Designing an antibody against a peptidase M15A domain

The target is a peptidase M15A C-terminal domain-containing protein, possibly just one domain of it.

Target sequence: MLNKYFKRKEFACRCGCGTSTVDAELLQVVTDVREHFGVPVVITSGHRCAKHNANVGGAKNSMHLTGKAADIKVQGITPYRVWSYLTARYPNRYGIGSYQNFTHIDVRDGCARW

The binder is an antibody Fv, with heavy and light variable domains.

Starting sequences: VH: QVQLQESGPGLVKPSETLSLTCTVSGGSISAAFVDWGWIRQPPGKGLEWIGSIYSGGYTEYNPSLKSRVTISVDTSKNQFSLKMNSMTAADTAVYYCARETLVLGANSSTRNSYAFDYWGQGTLVTVSS VL: QSALTQPPSVSGAPGQRVAISCTGSSANIGTLVSVHWYQQLPRTAPKLLIYGNSNRPSGVPDRFSGSQSGTSASLVITGLQPEDEADYFCQSDDISSDAEVFGTGTKVTVL

Backbone model:
């Protein structure tokens, strides 16, 4: 059990390698999103091994490779609204990206927006 | 429309390894947000979860069985498999394969879970000398 | 090792109401955890009957309903029919072990 809202399997790599590393700071940020919106959060991509990361076109040094990133959907909330919340909540921290079907969040040292 | 079918031997000798395969049709074993599980039921008794394999190959096992169970997936054949070592008479049961689907939490305090929405017909495995 | 506790059997006449309890602990039935229910007709595989405490899959009659309160869940069958004679199992997650846990099972007999 990771915490009261999330199991480790929700963050596991989708490629079949069996890896499921989840950074504690990332888990707190995703949990903050879950508590703020008060609705289910689906982890569409968590940990990605190097092979899977390459197959989905991820960056070579992607934060998904170390379990420090998650792509999430919040039920009934647009990816942009999630992005807006995270950006306002963490104005000078983390990588946060808005995509058509999900929001990306990673706990990098620094700040990146897209 | 998803269908599951168990296959494997109906008789296993004590101390030997059970090997079962589940063939999935009407859907892809690689579909997102579903997982694939094995459940058993001793004759006249209740259901016991053995373990599950999640999209991408991540496995979870019943702690009481973990030391002797391996679940694997073969995406090219649309199949997943169970191996259980060191079988004894207590392992005689009907073995089911099943699909798990994500169920979103009902309210703000409830975590996501998985329910078994499609089951195979089951295969009886008898452990006998 | 922890199973959810269900009564071994309940019975009712056609048209009557029966209720099946499923009792656990805060680790496997409570505000954090959903309960699912399965119907197993004689000599058949289980079938998902209720998911997420109270939702019915397509094709399940509305005379089946589920609820959850405290560390217990309940399946209610109203308007009992002869074809409802079956075994019923609850299922949840144990949040301490992340294991899937089934109830001990309840045989419903239609008199």
């Amino acid at each position: 059990m990771l915490n009261k809202y999330f199991k480790r399997k929700e963050f596991a790599c989708r490629c079949g390698c069996g890896t499921s590393t989840v950074d504690a700071e990332l888990l707190q940020v995703v949990t903050d999103v879950r508590e703020h919106f008060g609705v289910p959060v689906v982890i569409t991509s968590g940990h990605r091994c190097a092979k899977h990361n390459a197959n989905v076109g991820g960056a070579k040094n992607s934060m998904h490779l170390t379990g420090k990133a998650a792509d999430i959907k919040v039920q009934g909330i647009t990816p942009y609204r999630v992005w807006s919340y995270l950006t306002a909540r963490y104005p000078n921290r983390y990588g946060i990206g808005s995509y058509q079907n999900f929001t990306h969040i990673d706990v990098r040292d620094g700040c990146a927006r897209w | 429309q998803v269908q599951l079918q168990e296959s494997g031997p109906g008789l296993v000798k004590p101390s030997e390894t059970l090997s079962l395969t589940c063939t999935v049709s009407g859907g892809s074993i690689s579909a997102a947000f579903v997982d694939w599980g094995w459940i058993r039921q001793p004759p006249g008794k209740g259901l016991e979860w053995i373990g599950s394999i999640y999209s991408g190959g991540y496995t979870e096992y019943n702690p009481s069985l973990k030391s002797r169970v391996t679940i694997s997936v073969d995406t090219s054949k649309n199949q997943f498999s169970l191996k259980m070592n060191s079988m004894t008479a207590a392992d005689t049961a009907v073995y089911y394969c099943a699909r798990e689907t994500l169920v979103l939490g009902a309210n703000s305090s409830t975590r996501n879970s998985y329910a078994f929405d499609y089951w195979g017909q089951g295969t009886l495995v008898t452990v006998s000398s | 090792q922890s199973a959810l506790t269900q009564p071994p059997s309940v019975s009712g006449a056609p048209g009557q109401r029966v209720a099946i309890s499923c009792t656990g602990s805060s680790a496997n039935i409570g505000t954090l955890v959903s309960v699912h229910w399965y119907q197993q007709l004689p000599r058949t595989a289980p079938k998902l009957l209720i998911y997420g405490n109270s939702n019915r899959p397509s094709g399940v009659p509305d005379r089946f309903s589920g609820s959850q309160s405290g560390t217990s869940a309940s399946l209610v069958i109203t308007g009992l029919q002869p074809e409802d004679e079956a075994d019923y199992f609850c299922q949840s997650d144990d949040i301490s072990s992340d294991a899937e846990v089934f109830g001990t099972g309840t045989k419903v007999t239609v008199l």

The starting site covers the target's N-terminal stretch, including K7 and K9, a cysteine-rich loop, a helix carrying R34 and a strand carrying V42. Numbering runs sequentially along each chain. Residues marked heavy or light are the antibody's; all others are the target's. Every structure and binding effect here is predicted by computation, not measured. Each mutant is built on the best design so far, called the template.

Q: Is light I to V at position 95 predicted to bind less well than the template?

A: No, about as well. In CDR-L3, light I95 only grazes M1, and valine has no steady contact, so trimming it probably costs little. Heavy S108 gains a backbone hydrogen bond to Y5, but the template stays.

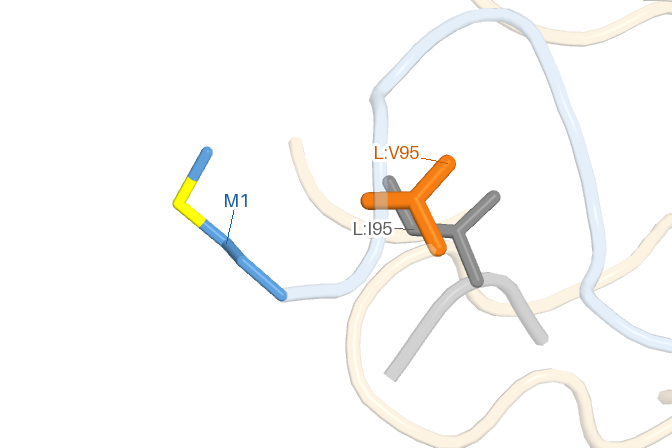
Light I to V at position 95 beside target M1, with the old side chain gray, the new one orange and target residues blue. Dashes in these pictures mark polar contacts in a single prediction; only those that persist from model to model count as bonds in the text.

Q: Is the target expected to be bound less tightly after heavy R to N at position 111 and light L to I at position 32?

A: Yes, less tightly. In the template, heavy R111 (CDR-H3) lies against Y5 and K7, and light L32 (CDR-L1) against K4. The mutant cannot be placed reliably. A shorter or differently branched side chain may spoil this packing, but either change could be responsible.

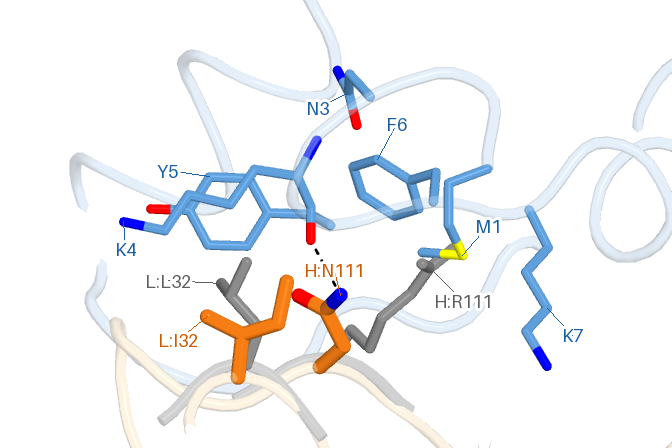
Heavy R to N at position 111 and light L to I at position 32, near target K4, Y5 and K7.

Q: Is predicted binding preserved, improved or reduced following heavy Y to E at position 114 and light D to W at position 98?

A: Reduced. Heavy Y114 (CDR-H3) rests on K9, while light D98 (CDR-L3) hydrogen-bonds to the M1 backbone and touches M1 and K7. The mutant's position is uncertain. Tryptophan cannot accept that hydrogen bond as aspartate does, which may contribute.

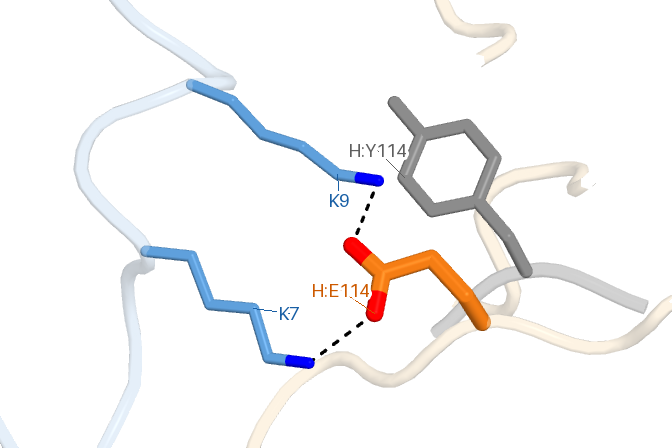
Heavy Y to E at position 114, with target K7 and K9.

Q: Quick check on heavy L to W at position 102 with light D to P at position 98: predicted gain, loss or wash?

A: Loss. Heavy L102 (CDR-H3) makes a hydrophobic contact with V42, where tryptophan may be too large. Proline again removes the light 98 carboxylate. With no dependable model of the complex, both explanations are guesses.

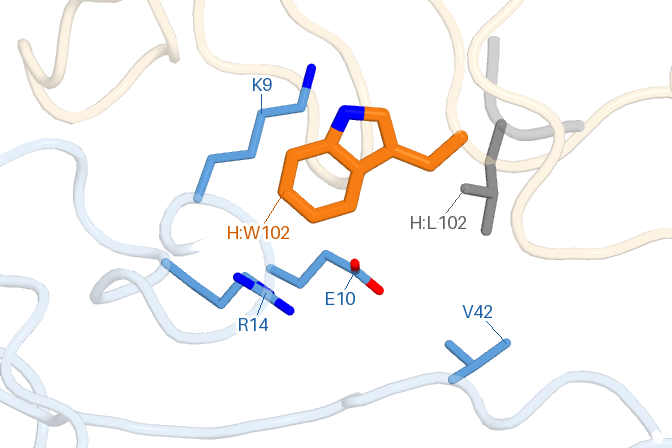
Heavy L to W at position 102, with target K9, E10, R14 and V42.

Q: Does the mutant with heavy S to Y at position 55 and heavy L to P at position 104 bind less well in the prediction?

A: Yes, less well. Heavy S55 (CDR-H2) brushes R14, and heavy L104 (CDR-H3) covers P40 and Q75. No clear arrangement emerges afterward. Tyrosine could crowd the interface, or proline could bend the loop and forfeit leucine's packing.

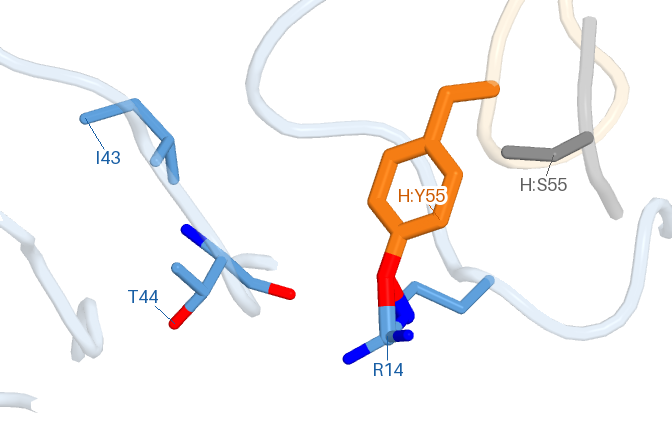
Heavy S to Y at position 55, with target R14, I43 and T44.

Q: Will modelled binding be less tight after light T to G at position 31?

A: Yes, less tight, and the mutant has no reliable placement. Light T31 (CDR-L1) makes no steady target contact, so contacts do not explain this. Glycine might loosen the loop.

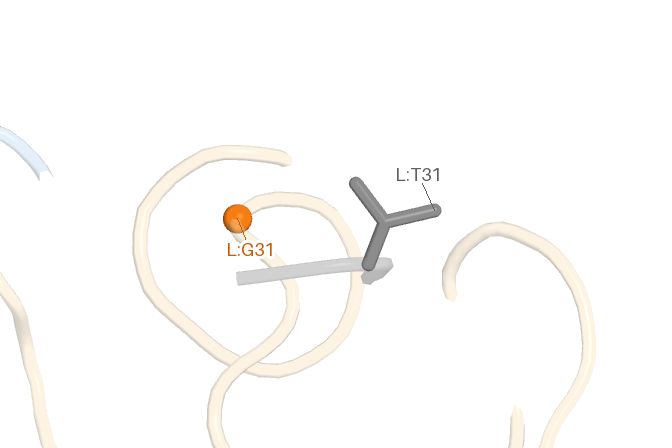
Light T to G at position 31, overlaid on the template's pose, with no target residue near enough to draw.

Q: Is computed binding preserved, improved or reduced following heavy G to F at position 105 and light D to N at position 98?

A: Reduced. Heavy G105 (CDR-H3) skims P40 and may lack room for a ring. Asparagine keeps the shape of light D98 but drops its charge near K7. The resulting geometry is unresolved. Every light 98 replacement has had a partner change, so its own cost is unknown.

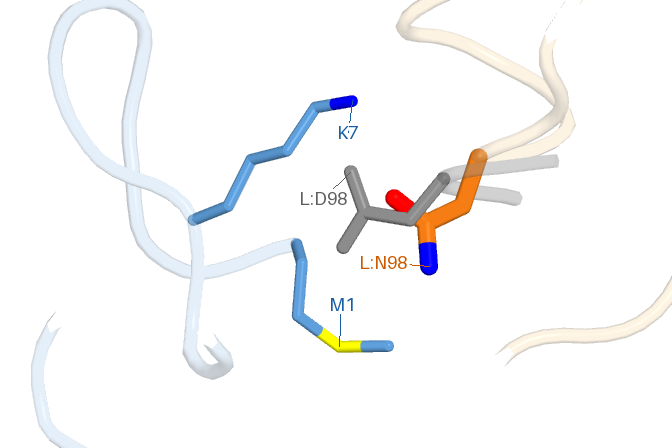
Light D to N at position 98, with target M1 and K7.

Q: Heavy S to R at position 108 with light D to E at position 93: predicted gain, loss or wash?

A: Gain. Heavy R108 (CDR-H3) keeps serine's backbone hydrogen bond to R34 and contact with G38, and adds a hydrogen bond to the E35 backbone. Light E93 (CDR-L3) keeps the K7 salt bridge and now also packs against that lysine. Extra reach plausibly helps, although heavy N112 loses its hydrogen bond to E10. This mutant becomes the template.

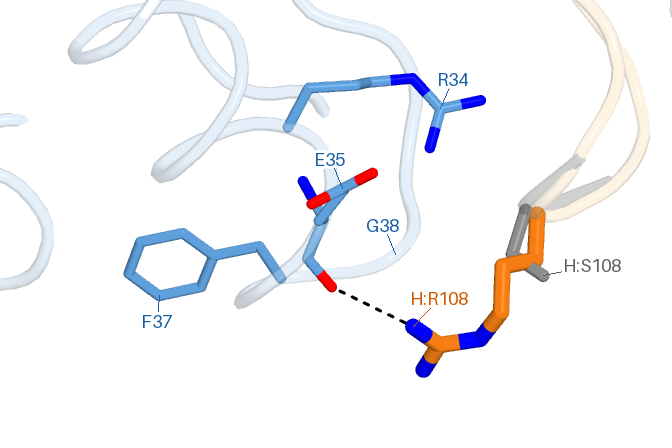
Heavy S to R at position 108, with target R34, E35, F37 and G38.

Q: Is the mutant with heavy R to P at position 108 and light E to D at position 93 expected to bind less well than the template?

A: Yes, less well, with no trustworthy pose. Proline lacks a backbone NH and could disrupt the bond to R34, besides losing arginine's reach to E35. Returning to aspartate may also give up the added K7 packing.

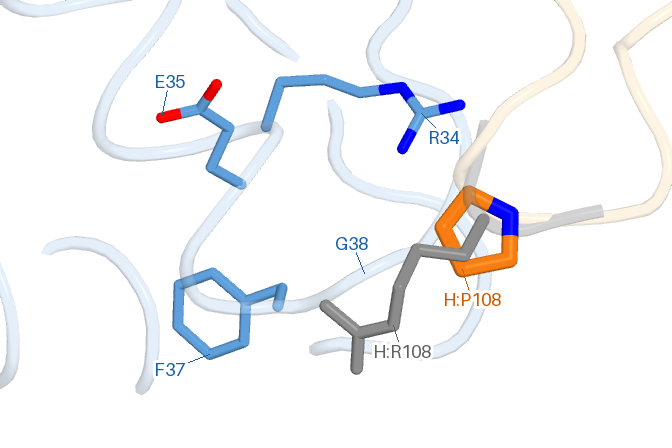
Heavy R to P at position 108, with target R34, E35, F37 and G38.

Q: Will the target be bound less tightly, as modelled, after heavy Y to N at position 54?

A: No, far more tightly. In the current template, heavy Y54 (CDR-H2) hydrogen-bonds to R14 and leans on it. Asparagine instead bonds to the C13 backbone. Heavy S55 gains a bond to the R14 backbone and heavy Y58 reaches G18 and T19, though heavy E60 loses a salt bridge with K9. The smaller amide seems to let CDR-H2 settle against the cysteine-rich loop. The change is carried forward.

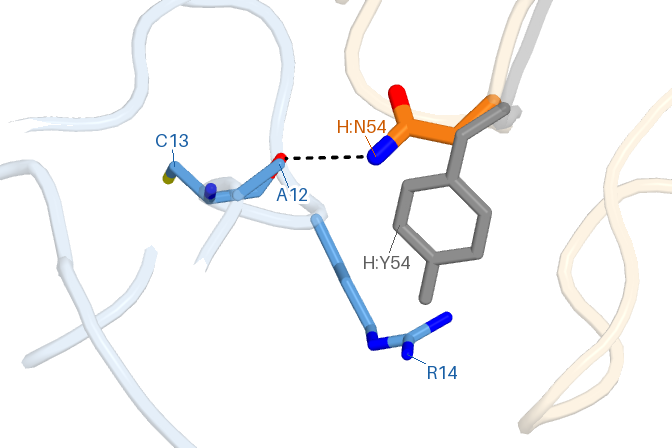
Heavy Y to N at position 54, with target A12, C13 and R14.

Q: Is predicted binding preserved, improved or reduced following heavy R to S at position 108?

A: Roughly preserved. Serine loses the E35 bond but retains the R34 and G38 contacts. Arginine therefore appears dispensable here, suggesting that light E93 mattered more in their joint gain. The template keeps arginine.

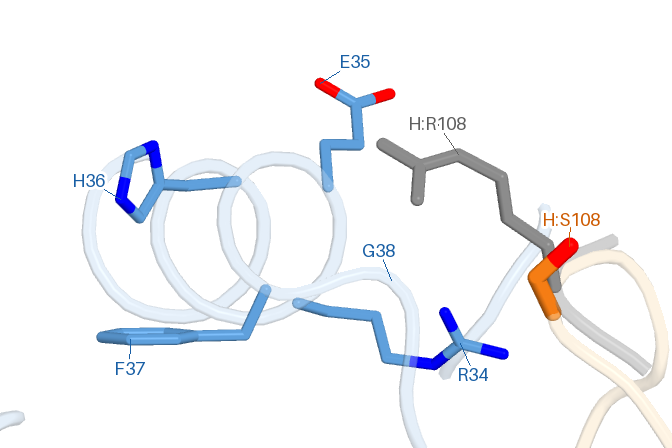
Heavy R to S at position 108, with target R34, E35 and G38.

Q: Heavy R to S at position 111 with heavy Y to D at position 114: computed gain, loss or wash?

A: Loss. Serine only grazes M1, K4 and Y5, where arginine lay against Y5 and K7. Aspartate turns tyrosine's packing on K7 and K9 into salt bridges, but the antibody shifts. Heavy F33 leaves V42 and T44 for E10 and R14, heavy S55 gains a G16 backbone bond, and heavy N54 loses C13. The new charge pairs apparently cannot offset the lost fit.

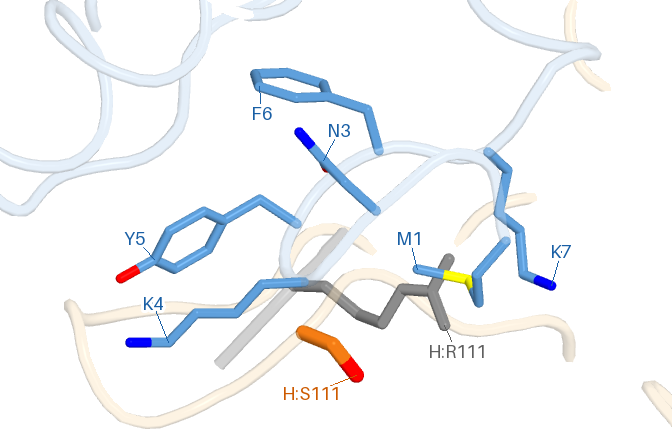
Heavy R to S at position 111, with target M1, K4, Y5 and K7.

Q: Is the mutant with heavy G to M at position 56 and heavy G to L at position 57 predicted to bind less well?

A: Yes, far less well, and its placement is unclear. In CDR-H2, heavy G56 bonds backbone to backbone with G18, which heavy G57 lightly touches. Bulky side chains probably block this close approach or distort the turn.

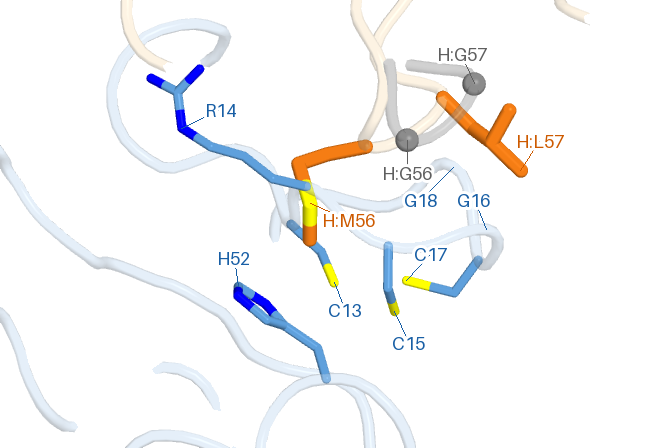
Heavy G to M at position 56 and G to L at position 57, overlaid on the template's pose, beside target C13 through G18.

Q: Is binding expected to be less tight after heavy D to Y at position 35 and heavy Y to N at position 114?

A: No, tighter. Heavy D35 (CDR-H1) formed a salt bridge with K9; tyrosine packs against K9 and hydrogen-bonds to its backbone. Heavy N114 replaces ring packing with hydrogen bonds to K7 and K9, and light E100 gains a K9 salt bridge. K9 thus has both a ring and polar partners, which may explain the benefit, though neither change is tested alone. Both enter the template.

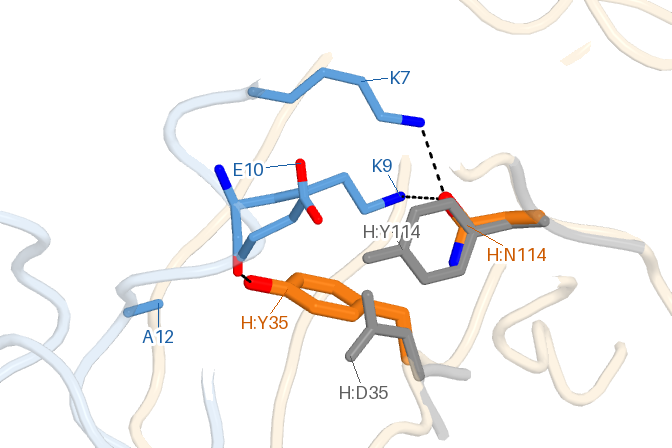
Heavy D to Y at position 35 and Y to N at position 114, with target K7, K9, E10 and A12.

Q: Is modelled binding preserved, improved or reduced following heavy N to D at position 54 and heavy Y to H at position 58?

A: Greatly reduced. Aspartate loses the C13 bond and merely brushes A12, perhaps because it lacks asparagine's hydrogen-bond donor. Histidine keeps tyrosine's K9 and A12 contacts but loses G18, T19 and S20. Heavy S55 and heavy G56 also lose their bonds to the R14 backbone, suggesting that CDR-H2's contacts depend on one another.

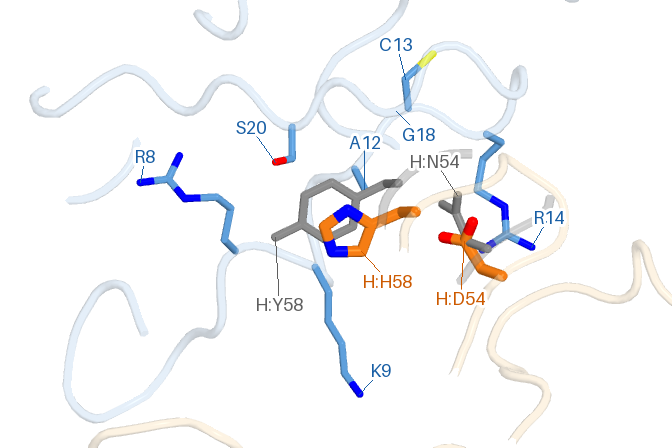
Heavy N to D at position 54 and Y to H at position 58, with target K9, A12, C13, R14, G18 and S20.

The best design carries heavy Y35, N54, R108 and N114 with light E93. Its modelled interface is confident, and it is predicted to bind far better than the start.

Final sequences: VH: QVQLQESGPGLVKPSETLSLTCTVSGGSISAAFVYWGWIRQPPGKGLEWIGSINSGGYTEYNPSLKSRVTISVDTSKNQFSLKMNSMTAADTAVYYCARETLVLGANRSTRNSNAFDYWGQGTLVTVSS VL: QSALTQPPSVSGAPGQRVAISCTGSSANIGTLVSVHWYQQLPRTAPKLLIYGNSNRPSGVPDRFSGSQSGTSASLVITGLQPEDEADYFCQSEDISSDAEVFGTGTKVTVL

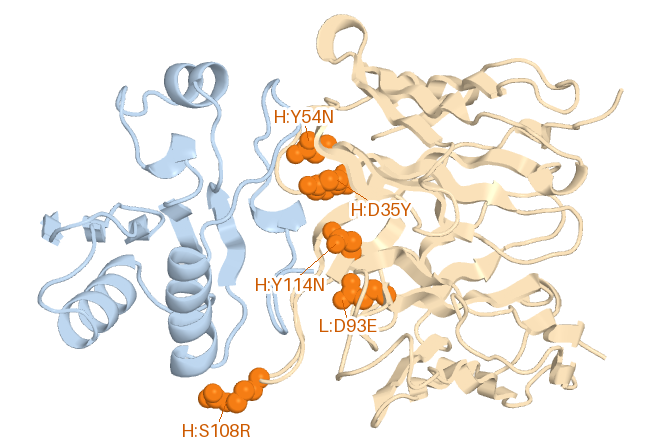
The final complex, with the target pale blue, the antibody pale orange and side chains that differ from the start as orange spheres.

The predictions favor a close fit to the backbone of the cysteine-rich loop: a small amide at heavy 54, serine at heavy 55, glycines at heavy 56 and 57, and tyrosine at heavy 58. Around K7 and K9 they favor mixed chemistry, with tyrosine at heavy 35, asparagine at heavy 114 and glutamates at light 93, light 100 and heavy 100.

The favored designs also keep hydrophobic heavy F33, L102 and L104 over the V42 and P40 surface, long heavy R111 against Y5, and light D98 beside M1. Heavy 108 accepts serine or arginine. The predictions argue against bulk at the CDR-H2 glycines, prolines at the contact positions tried, acids at heavy 54 or 114, and glycine at light 31, though all but the last were tried only in paired changes.